Q: A tyrosine on one of the target's strands sits in a binding site that mixes hydrophobic and charged side chains. The target is a Bet v I/Major latex protein domain-containing protein from Pteridaceae, and the binder is a 69-residue minibinder.

Target: MTRPCLRCLLLQTKTNEYEGQFKCKVSARRLWRSIVQDAHHSLPNAVPKCIACVEYDGPPAQPGSLRILYYQRDYAIRISKENALDRLVLATKEKFLEVDHDSFRVKIEVVEGGYIGSMVKSYNYIIQFIEGDEPDTCTVHWKVEYKALSQKLKLKMAAMLEEVIPLSIKGIEAYLLSNNEYR

Starting binder: MRVRLSPREEKLARYLVDALVEYLRERGRYSPEELERAREIAEEFLRRYGPSAYGDLYSSVIEALARGR

The predicted pose of the binder on its target:
Amino acid sequence: MTRPCLRCLLLQTKTNEYEGQFKCKVSARRLWRSIVQDAHHSLPNAVPKCIACVEYDGPPAQPGSLRILYYQRDYAIRISKENALDRLVLATKEKFLEVDHDSFRVKIEVVEGGYIGSMVKSYNYIIQFIEGDEPDTCTVHWKVEYKALSQKLKLKMAAMLEEVIPLSIKGIEAYLLSNNEYR
Amino acid sequence: MRVRLSPREEKLARYLVDALVEYLRERGRYSPEELERAREIAEEFLRRYGPSAYGDLYSSVIEALARGR
């Protein structure tokens, strides 16, 4: 059994980060109202192949409240098999840590499910919607802080987030562009 | 007073059980009898703890199946 060197140990316990900025053709207020305040309606409709329903424990978008995002069955099975894990990932339980309704900034801890226990031991994300220069546009700033379970899983997480986060934003944008909800 | 699942919670529990059993079936390591036992264990677990306990569902069923082997 090899003893990890200090550098390898620091990589295993160090918080890793993803950060991205994405231009959207919907306003920051509209994104805030839909995916932060009203996710129980918006998410199953915006990402119906992935999210089956959303449940709350406590008021939506208040610090300390929880939301549980239950995956669609086929999606849950696929992501569980693709991660080569002996676990079925059925949902993600999220806790609102910080909510700023004036600046459209939210910080959320994934408490259970999702990547917890399968790829990471901690996973937090921060989203801020910044109104764009043109009407009905914004920039989405999305940051993820995570502690991967291993060096191999750190690399897998980084690649996955680079693919999944932009796709999620495009799906939500497309849903909102297709209707007048949350205007 | 007994714990009762709402109609919405019952629907969610059935969904979670179906997802678990289908996942086990696709793994190909379980007999039809073991899959039926997994369903029964999962249903009892969710009846007792509710669907919000989904995070322990898979491990609880796997451990129970292993004890029966």

How do they meet?

A: All structures and binding effects here are computed predictions, not measurements. The binder's first helix runs past that tyrosine, target Tyr70, to a target helix carrying Arg73, Ile77 and Lys81. Its third helix, which includes positions 51 to 59, faces the target's strands and the loop around Leu88.

Q: The first mutant combines Tyr15Phe, Ala19Glu and Tyr54Arg. Both tyrosines hydrogen-bond to the target's backbone, and Ala19 touches target Arg73. True or false: these edits would cost binding.

A: True, predicted binding is lost. No reliable pose emerges, so any reason is an inference, but arginine may suit the patch at target Ile68, Tyr70 and Ala91 poorly.

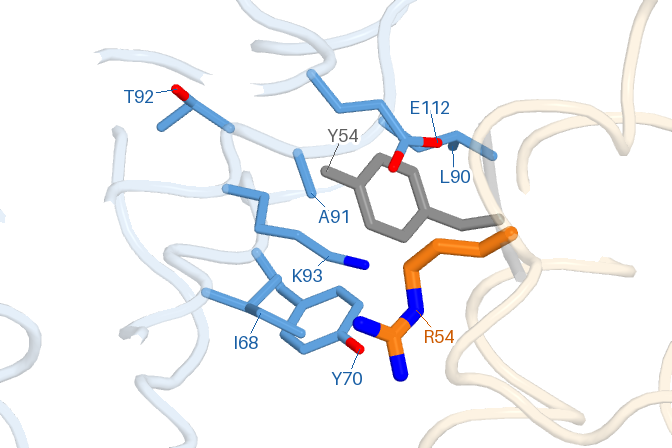
Tyr54Arg is overlaid on the earlier pose near target Ile68, Tyr70 and Ala91, with the old side chain gray, the new orange and target residues blue. Throughout, dashed lines are the polar contacts of just the one model drawn; a bond that most other predictions lack is treated as absent in the text.

Q: Leu16 rests against target Tyr70 and Leu90, while Tyr58 hydrogen-bonds to target Asp86. What's the effect of Leu16Phe with Tyr58Phe?

A: Negative, by prediction. The binder finds no settled position, perhaps because of extra bulk at 16 or the missing hydroxyl at 58.

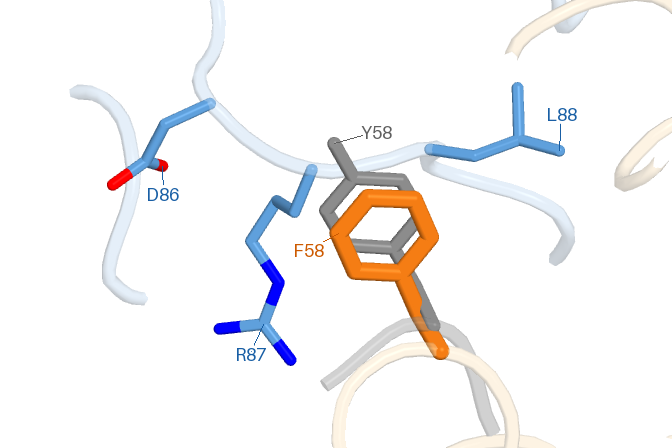
Tyr58Phe is shown beside target Asp86, Arg87 and Leu88.

Q: Asp18 grazes target Arg73, and Leu20 contacts target Leu88. Are Asp18Tyr and Leu20Phe likely to hurt the interaction?

A: Yes, they are predicted to hurt it. Two added rings may crowd the first helix against the target, though there is no dependable structure to check.

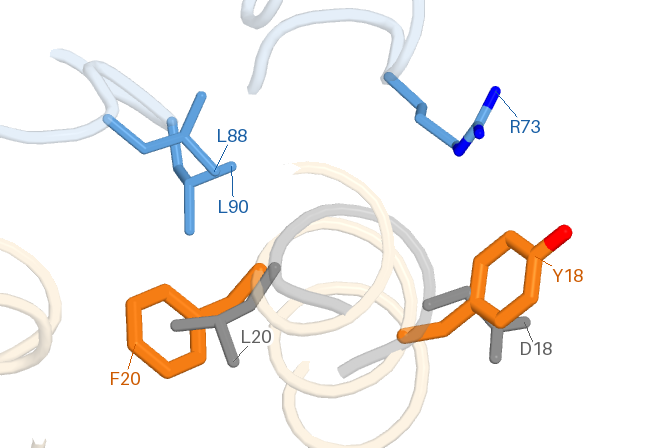
Leu20Phe and Asp18Tyr appear with target Arg73, Leu88 and Leu90.

Q: Tyr15Ile, Glu22Trp and Glu26Tyr replace residues touching target Arg73, Ile77 and Lys81, respectively. True or false: binding would suffer.

A: True, modelled binding falls. The new contacts are uncertain, but a neutral tyrosine cannot replace Glu26's salt bridge to the lysine.

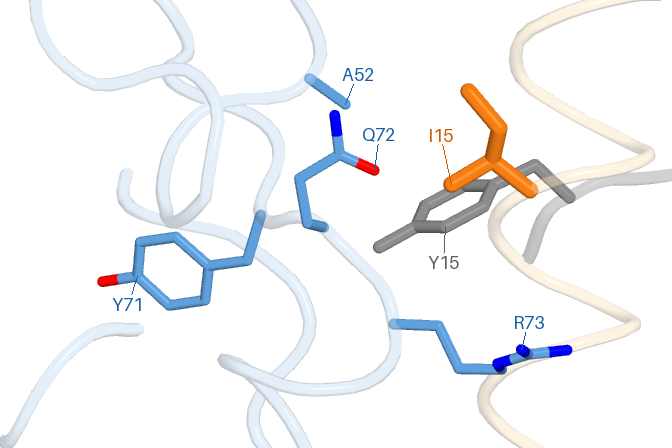
Tyr15Ile is shown with target Tyr71, Gln72 and Arg73.

Q: Tyr23 spans the target's helix and neighboring loop, while Pro51 brushes target Tyr70 and Tyr54 lies against it. What do Tyr23Val, Pro51Met and Tyr54Glu do to binding?

A: Weaken it, in the prediction. Valine probably lacks the reach of Tyr23, although the edits' effects cannot be separated.

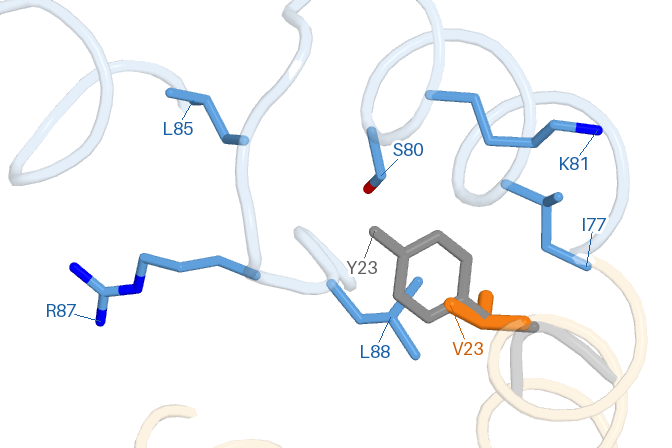
Tyr23Val is overlaid on the earlier pose near target Ser80, Lys81 and Leu88.

Q: Arg8 forms a salt bridge with target Glu55, as Glu26 does with target Lys81. Would Arg8Glu and Glu26Asp hurt?

A: Yes, weaker binding is expected. Reversing the charge at 8 could repel Glu55, and the shorter aspartate may fall short of the lysine.

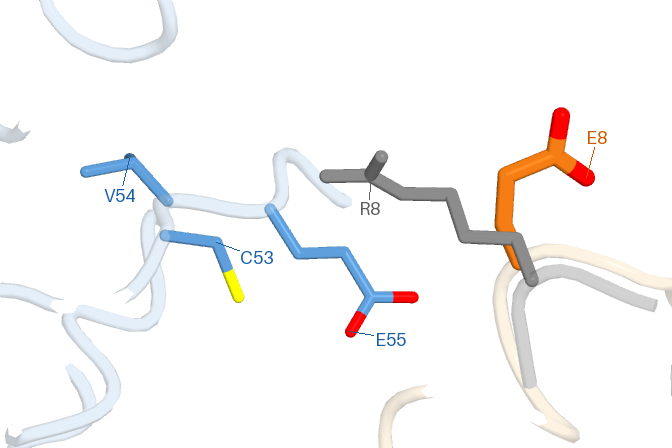
Arg8Glu appears beside target Cys53, Val54 and Glu55.

Q: Ala19 meets target Arg73, and Tyr54 covers target Ile68, Tyr70 and Ala91. True or false: Ala19Asp with Tyr54Asp would cost binding.

A: True, computed binding drops, with no clear pose. Aspartate is unfavorable within helices and costly to bury, which could matter at either position.

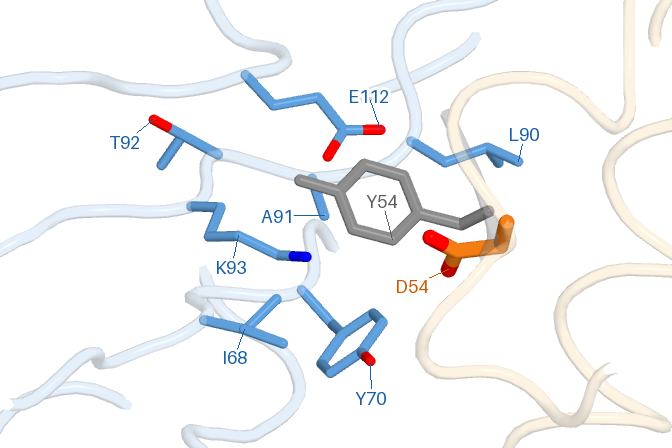
Tyr54Asp is overlaid on the earlier pose near target Ile68, Tyr70 and Ala91.

Q: Leu16Ala and Glu26Leu alter the contact with target Tyr70 and Leu90 and the bridge to target Lys81. Their effect?

A: Negative, as modelled. Alanine may leave a hydrophobic gap, and leucine offers the lysine no charge to pair with.

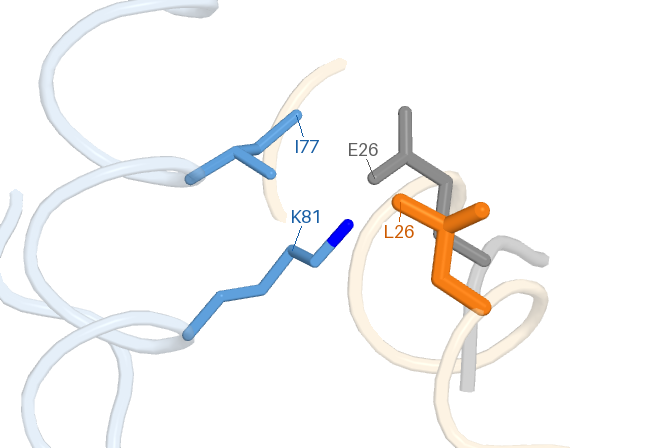
Glu26Leu is shown with target Ile77 and Lys81.

Q: Arg8 pairs with target Glu55, while Leu12 and Tyr54 both touch target Tyr70. Are Arg8Gly, Leu12Phe and Tyr54Phe likely to hurt?

A: Yes, the prediction is worse. Glycine removes a charge and may loosen the helix, while Phe54 lacks a hydroxyl to offer the backbone of target Lys93.

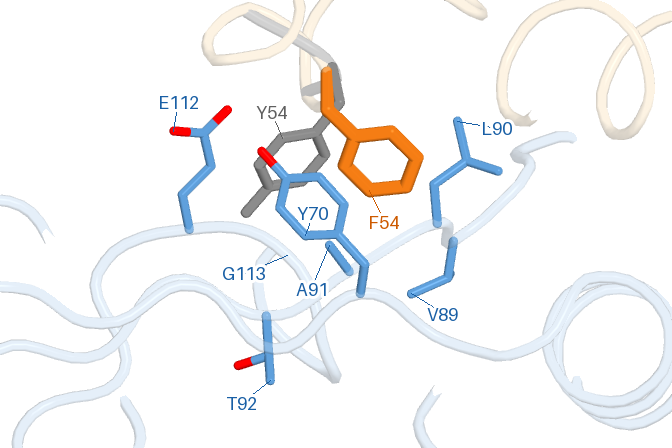
Tyr54Phe is overlaid on the earlier pose near target Tyr70, Ala91 and Glu112.

Q: Tyr23 hydrogen-bonds to the backbone of target Leu85 and Arg87, Arg29 sits in a binder loop without a steady partner, and Gly55 skims target Glu112. True or false: Tyr23Ile, Arg29Met and Gly55Asp would cost binding.

A: True, predicted binding declines. Isoleucine's side chain cannot make those hydrogen bonds, and Asp55 may repel the glutamate.

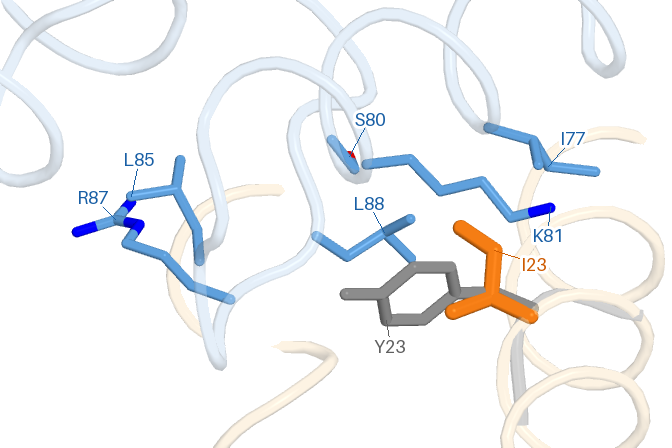
Tyr23Ile appears with target Lys81, Leu85 and Arg87.

Q: Arg27 and Tyr58 engage target Asp86 through a salt bridge and a hydrogen bond, while Arg29 has no lasting contact. What's the effect of Arg27Phe, Arg29Asp and Tyr58Trp?

A: Negative, by computation. Plausibly, Asp86 loses both partners while that end of the binder grows more negative.

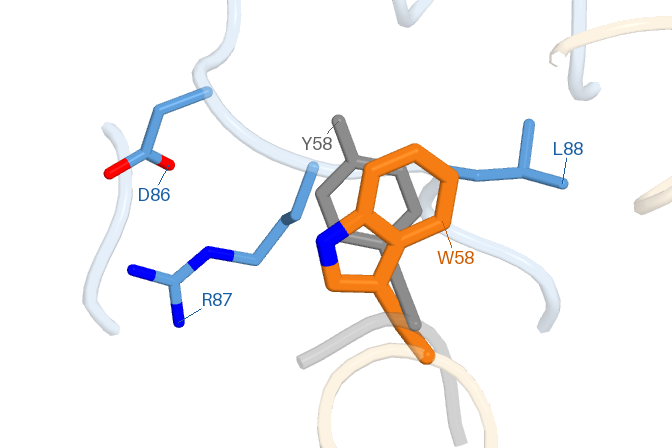
Tyr58Trp is shown beside target Asp86, Arg87 and Leu88.

Q: Leu16 touches target Leu90, Tyr23 lies against target Ser80 and Lys81, and Arg29 is free. Would Leu16Phe, Tyr23Leu and Arg29Tyr harm the interaction?

A: Yes, harm is predicted. Another aliphatic replacement for Tyr23 fares poorly, suggesting that its ring and hydroxyl matter, though it is never edited alone.

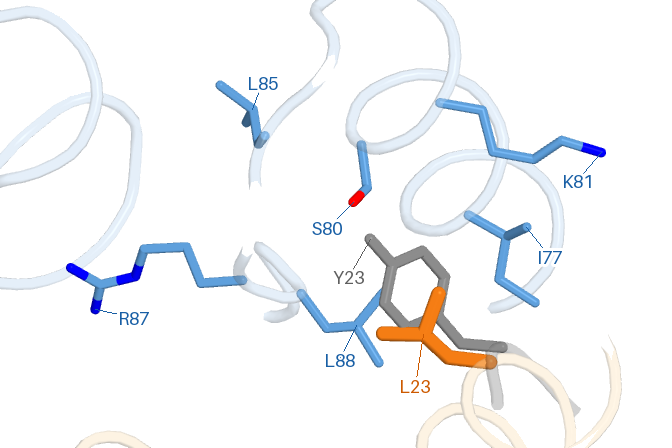
Tyr23Leu appears with target Ser80, Lys81 and Leu88.

Q: Glu26 pairs with target Lys81, and Leu57 just reaches target Leu90. True or false: Glu26Asp with Leu57Asn would reduce binding.

A: True, in the model. A shorter acid may weaken the bridge, and asparagine may disturb hydrophobic packing around the third helix.

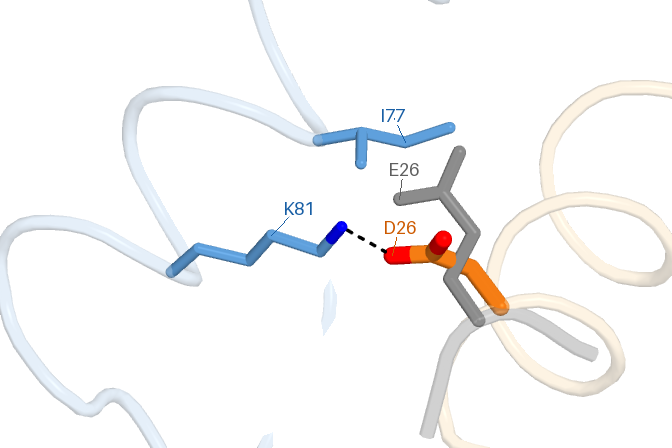
Glu26Asp is shown with target Ile77 and Lys81.

Q: Arg8 bridges to target Glu55, and Glu22 leans on target Ile77. What's the effect of Arg8Leu and Glu22Tyr?

A: Negative, as predicted binding falls, possibly through the lost charge pair. Like the preceding mutants, this one has no trustworthy pose, so the start remains the best design so far.

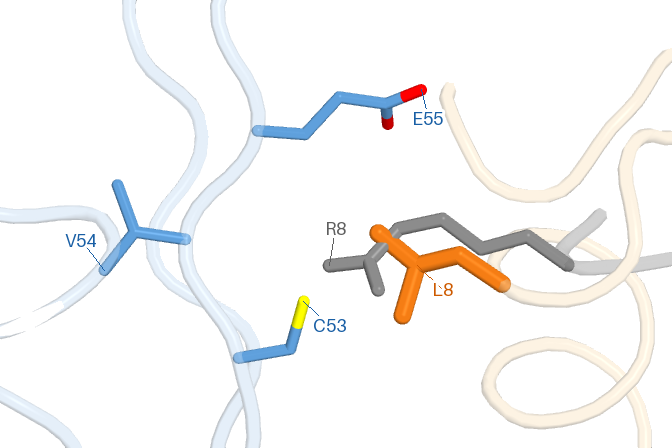
Arg8Leu appears beside target Cys53, Val54 and Glu55.

Q: Tyr54 covers target Ile68, Tyr70 and Ala91 and bonds to the backbone of Lys93, while Ser59 has no regular partner. Are Tyr54Ile and Ser59Asp likely to hurt?

A: No, they are predicted to help, and both carry forward. Ile54 contacts target Ala91, Thr92 and Glu112, and Asp59 forms a salt bridge with target Arg87. The backbone of binder Ser52 now bonds to Lys93. The charge pair and compact hydrophobic side chain may outweigh the lost hydrogen bonds, including Tyr23's to Arg87 and Tyr58's to Asp86.

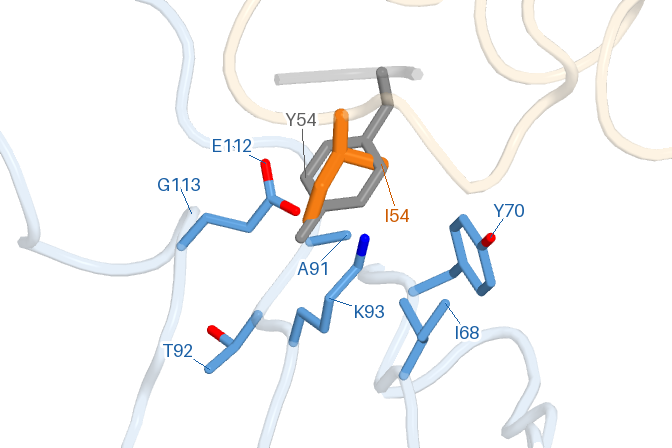
Tyr54Ile is shown among target Tyr70, Ala91, Thr92 and Glu112.

Q: In that design, Tyr15 bonds to the backbone of target Tyr71 and Arg73, Leu20 grazes target Leu88, and Ser52 has its backbone bond. True or false: Tyr15Ser, Leu20Val and Ser52Arg would cost binding.

A: False; predicted binding improves, making this the best design so far. Arg52 forms a salt bridge with target Glu55 and bonds to the backbone of target Tyr56, while Val20 settles against Leu88. Ser15 hardly reaches Arg73, so these gains probably offset the lost tyrosine contacts.

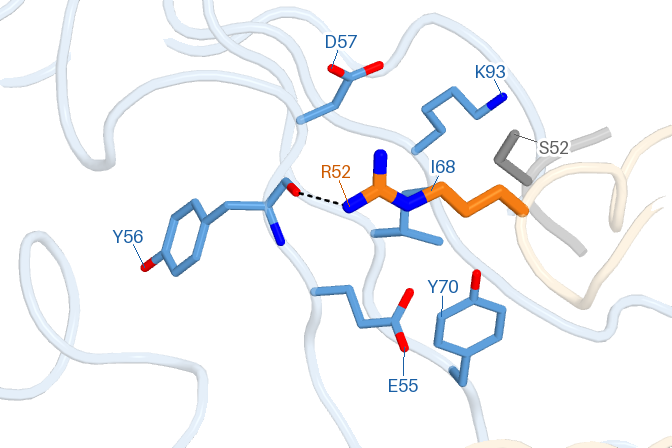
Ser52Arg appears with target Glu55, Tyr56 and Asp57.

Q: Pro51 now rests on target Tyr70 and bonds to it through the binder's backbone, Gly55's backbone bonds to target Glu112, and Ala53 has no steady contact. What's the effect of Pro51Ile, Ala53Gly and Gly55Leu?

A: Positive, with a large predicted gain, and all three are kept. Leu55 lies against target Ala91, Lys93 and Glu112, whereas Ile51 only brushes target Glu55 and Tyr70, and Gly53 has no partner. Leucine may fill space that glycine leaves empty, since even charged side chains offer carbon stems to pack against. The other edits could also reshape the helix, so the credit cannot be assigned.

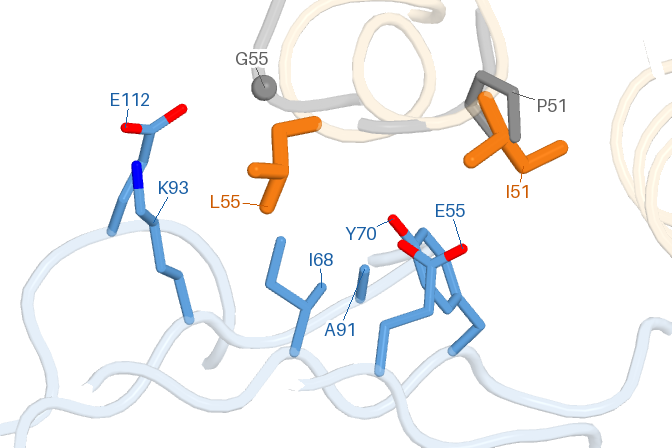
Gly55Leu and Pro51Ile are shown with target Tyr70, Ala91, Lys93 and Glu112.

Q: Here Ala19 touches target Arg73 and Ile77, Ile51 has those light contacts, and Arg52 bridges target Glu55 and Asp57. Would Ala19Asp, Ile51Trp and Arg52Tyr hurt?

A: Yes, predicted binding is far worse, with no reliable pose, and the edits are dropped. Tyrosine cannot keep those salt bridges, and aspartate at 19 or bulk at 51 may add to the damage.

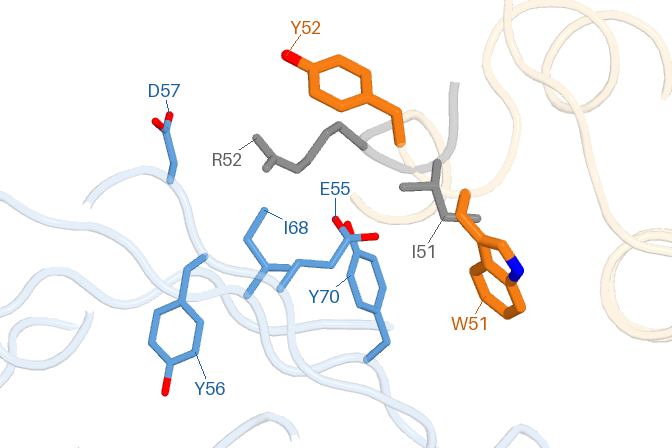
Arg52Tyr and Ile51Trp appear with target Glu55, Asp57 and Tyr70.

Q: Which design comes out best overall?

A: The one carrying Tyr15Ser, Leu20Val, Pro51Ile, Ser52Arg, Ala53Gly, Tyr54Ile, Gly55Leu and Ser59Asp. It is predicted to bind far better than the start, with a confidently modelled interface.

Final binder: MRVRLSPREEKLARSLVDAVVEYLRERGRYSPEELERAREIAEEFLRRYGIRGILDLYDSVIEALARGR

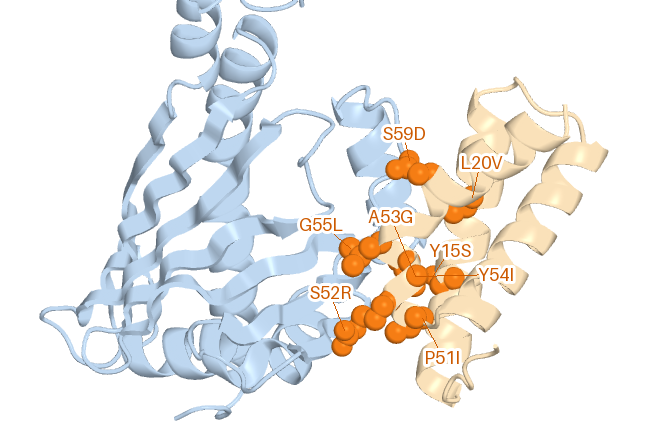
The final complex shows the target in pale blue and the binder in pale orange, with side chains that differ from the start as orange spheres.

Q: What does this target want from a binder?

A: On the first helix, the predictions favor leucines at 12 and 16 against target Tyr70 and Leu90, and small hydrophobic residues at 19 and 20. They also favor keeping Tyr23, which bonds to the backbone of target Leu85, and Glu26 opposite target Lys81.

On the third helix, they favor arginine at 52 for target Glu55 and Asp57, aliphatic side chains at 54, 55 and 57 across target Tyr70, Leu90 and Ala91, and Tyr58 against target Arg87 and Leu88. Asp59 is retained, though its salt bridge is absent from the final model.

They disfavor acids at 19, charges at 54, aliphatic replacements for Tyr23, and added aromatic bulk along the first helix. Every mutant combines edits, so each of these preferences remains an inference.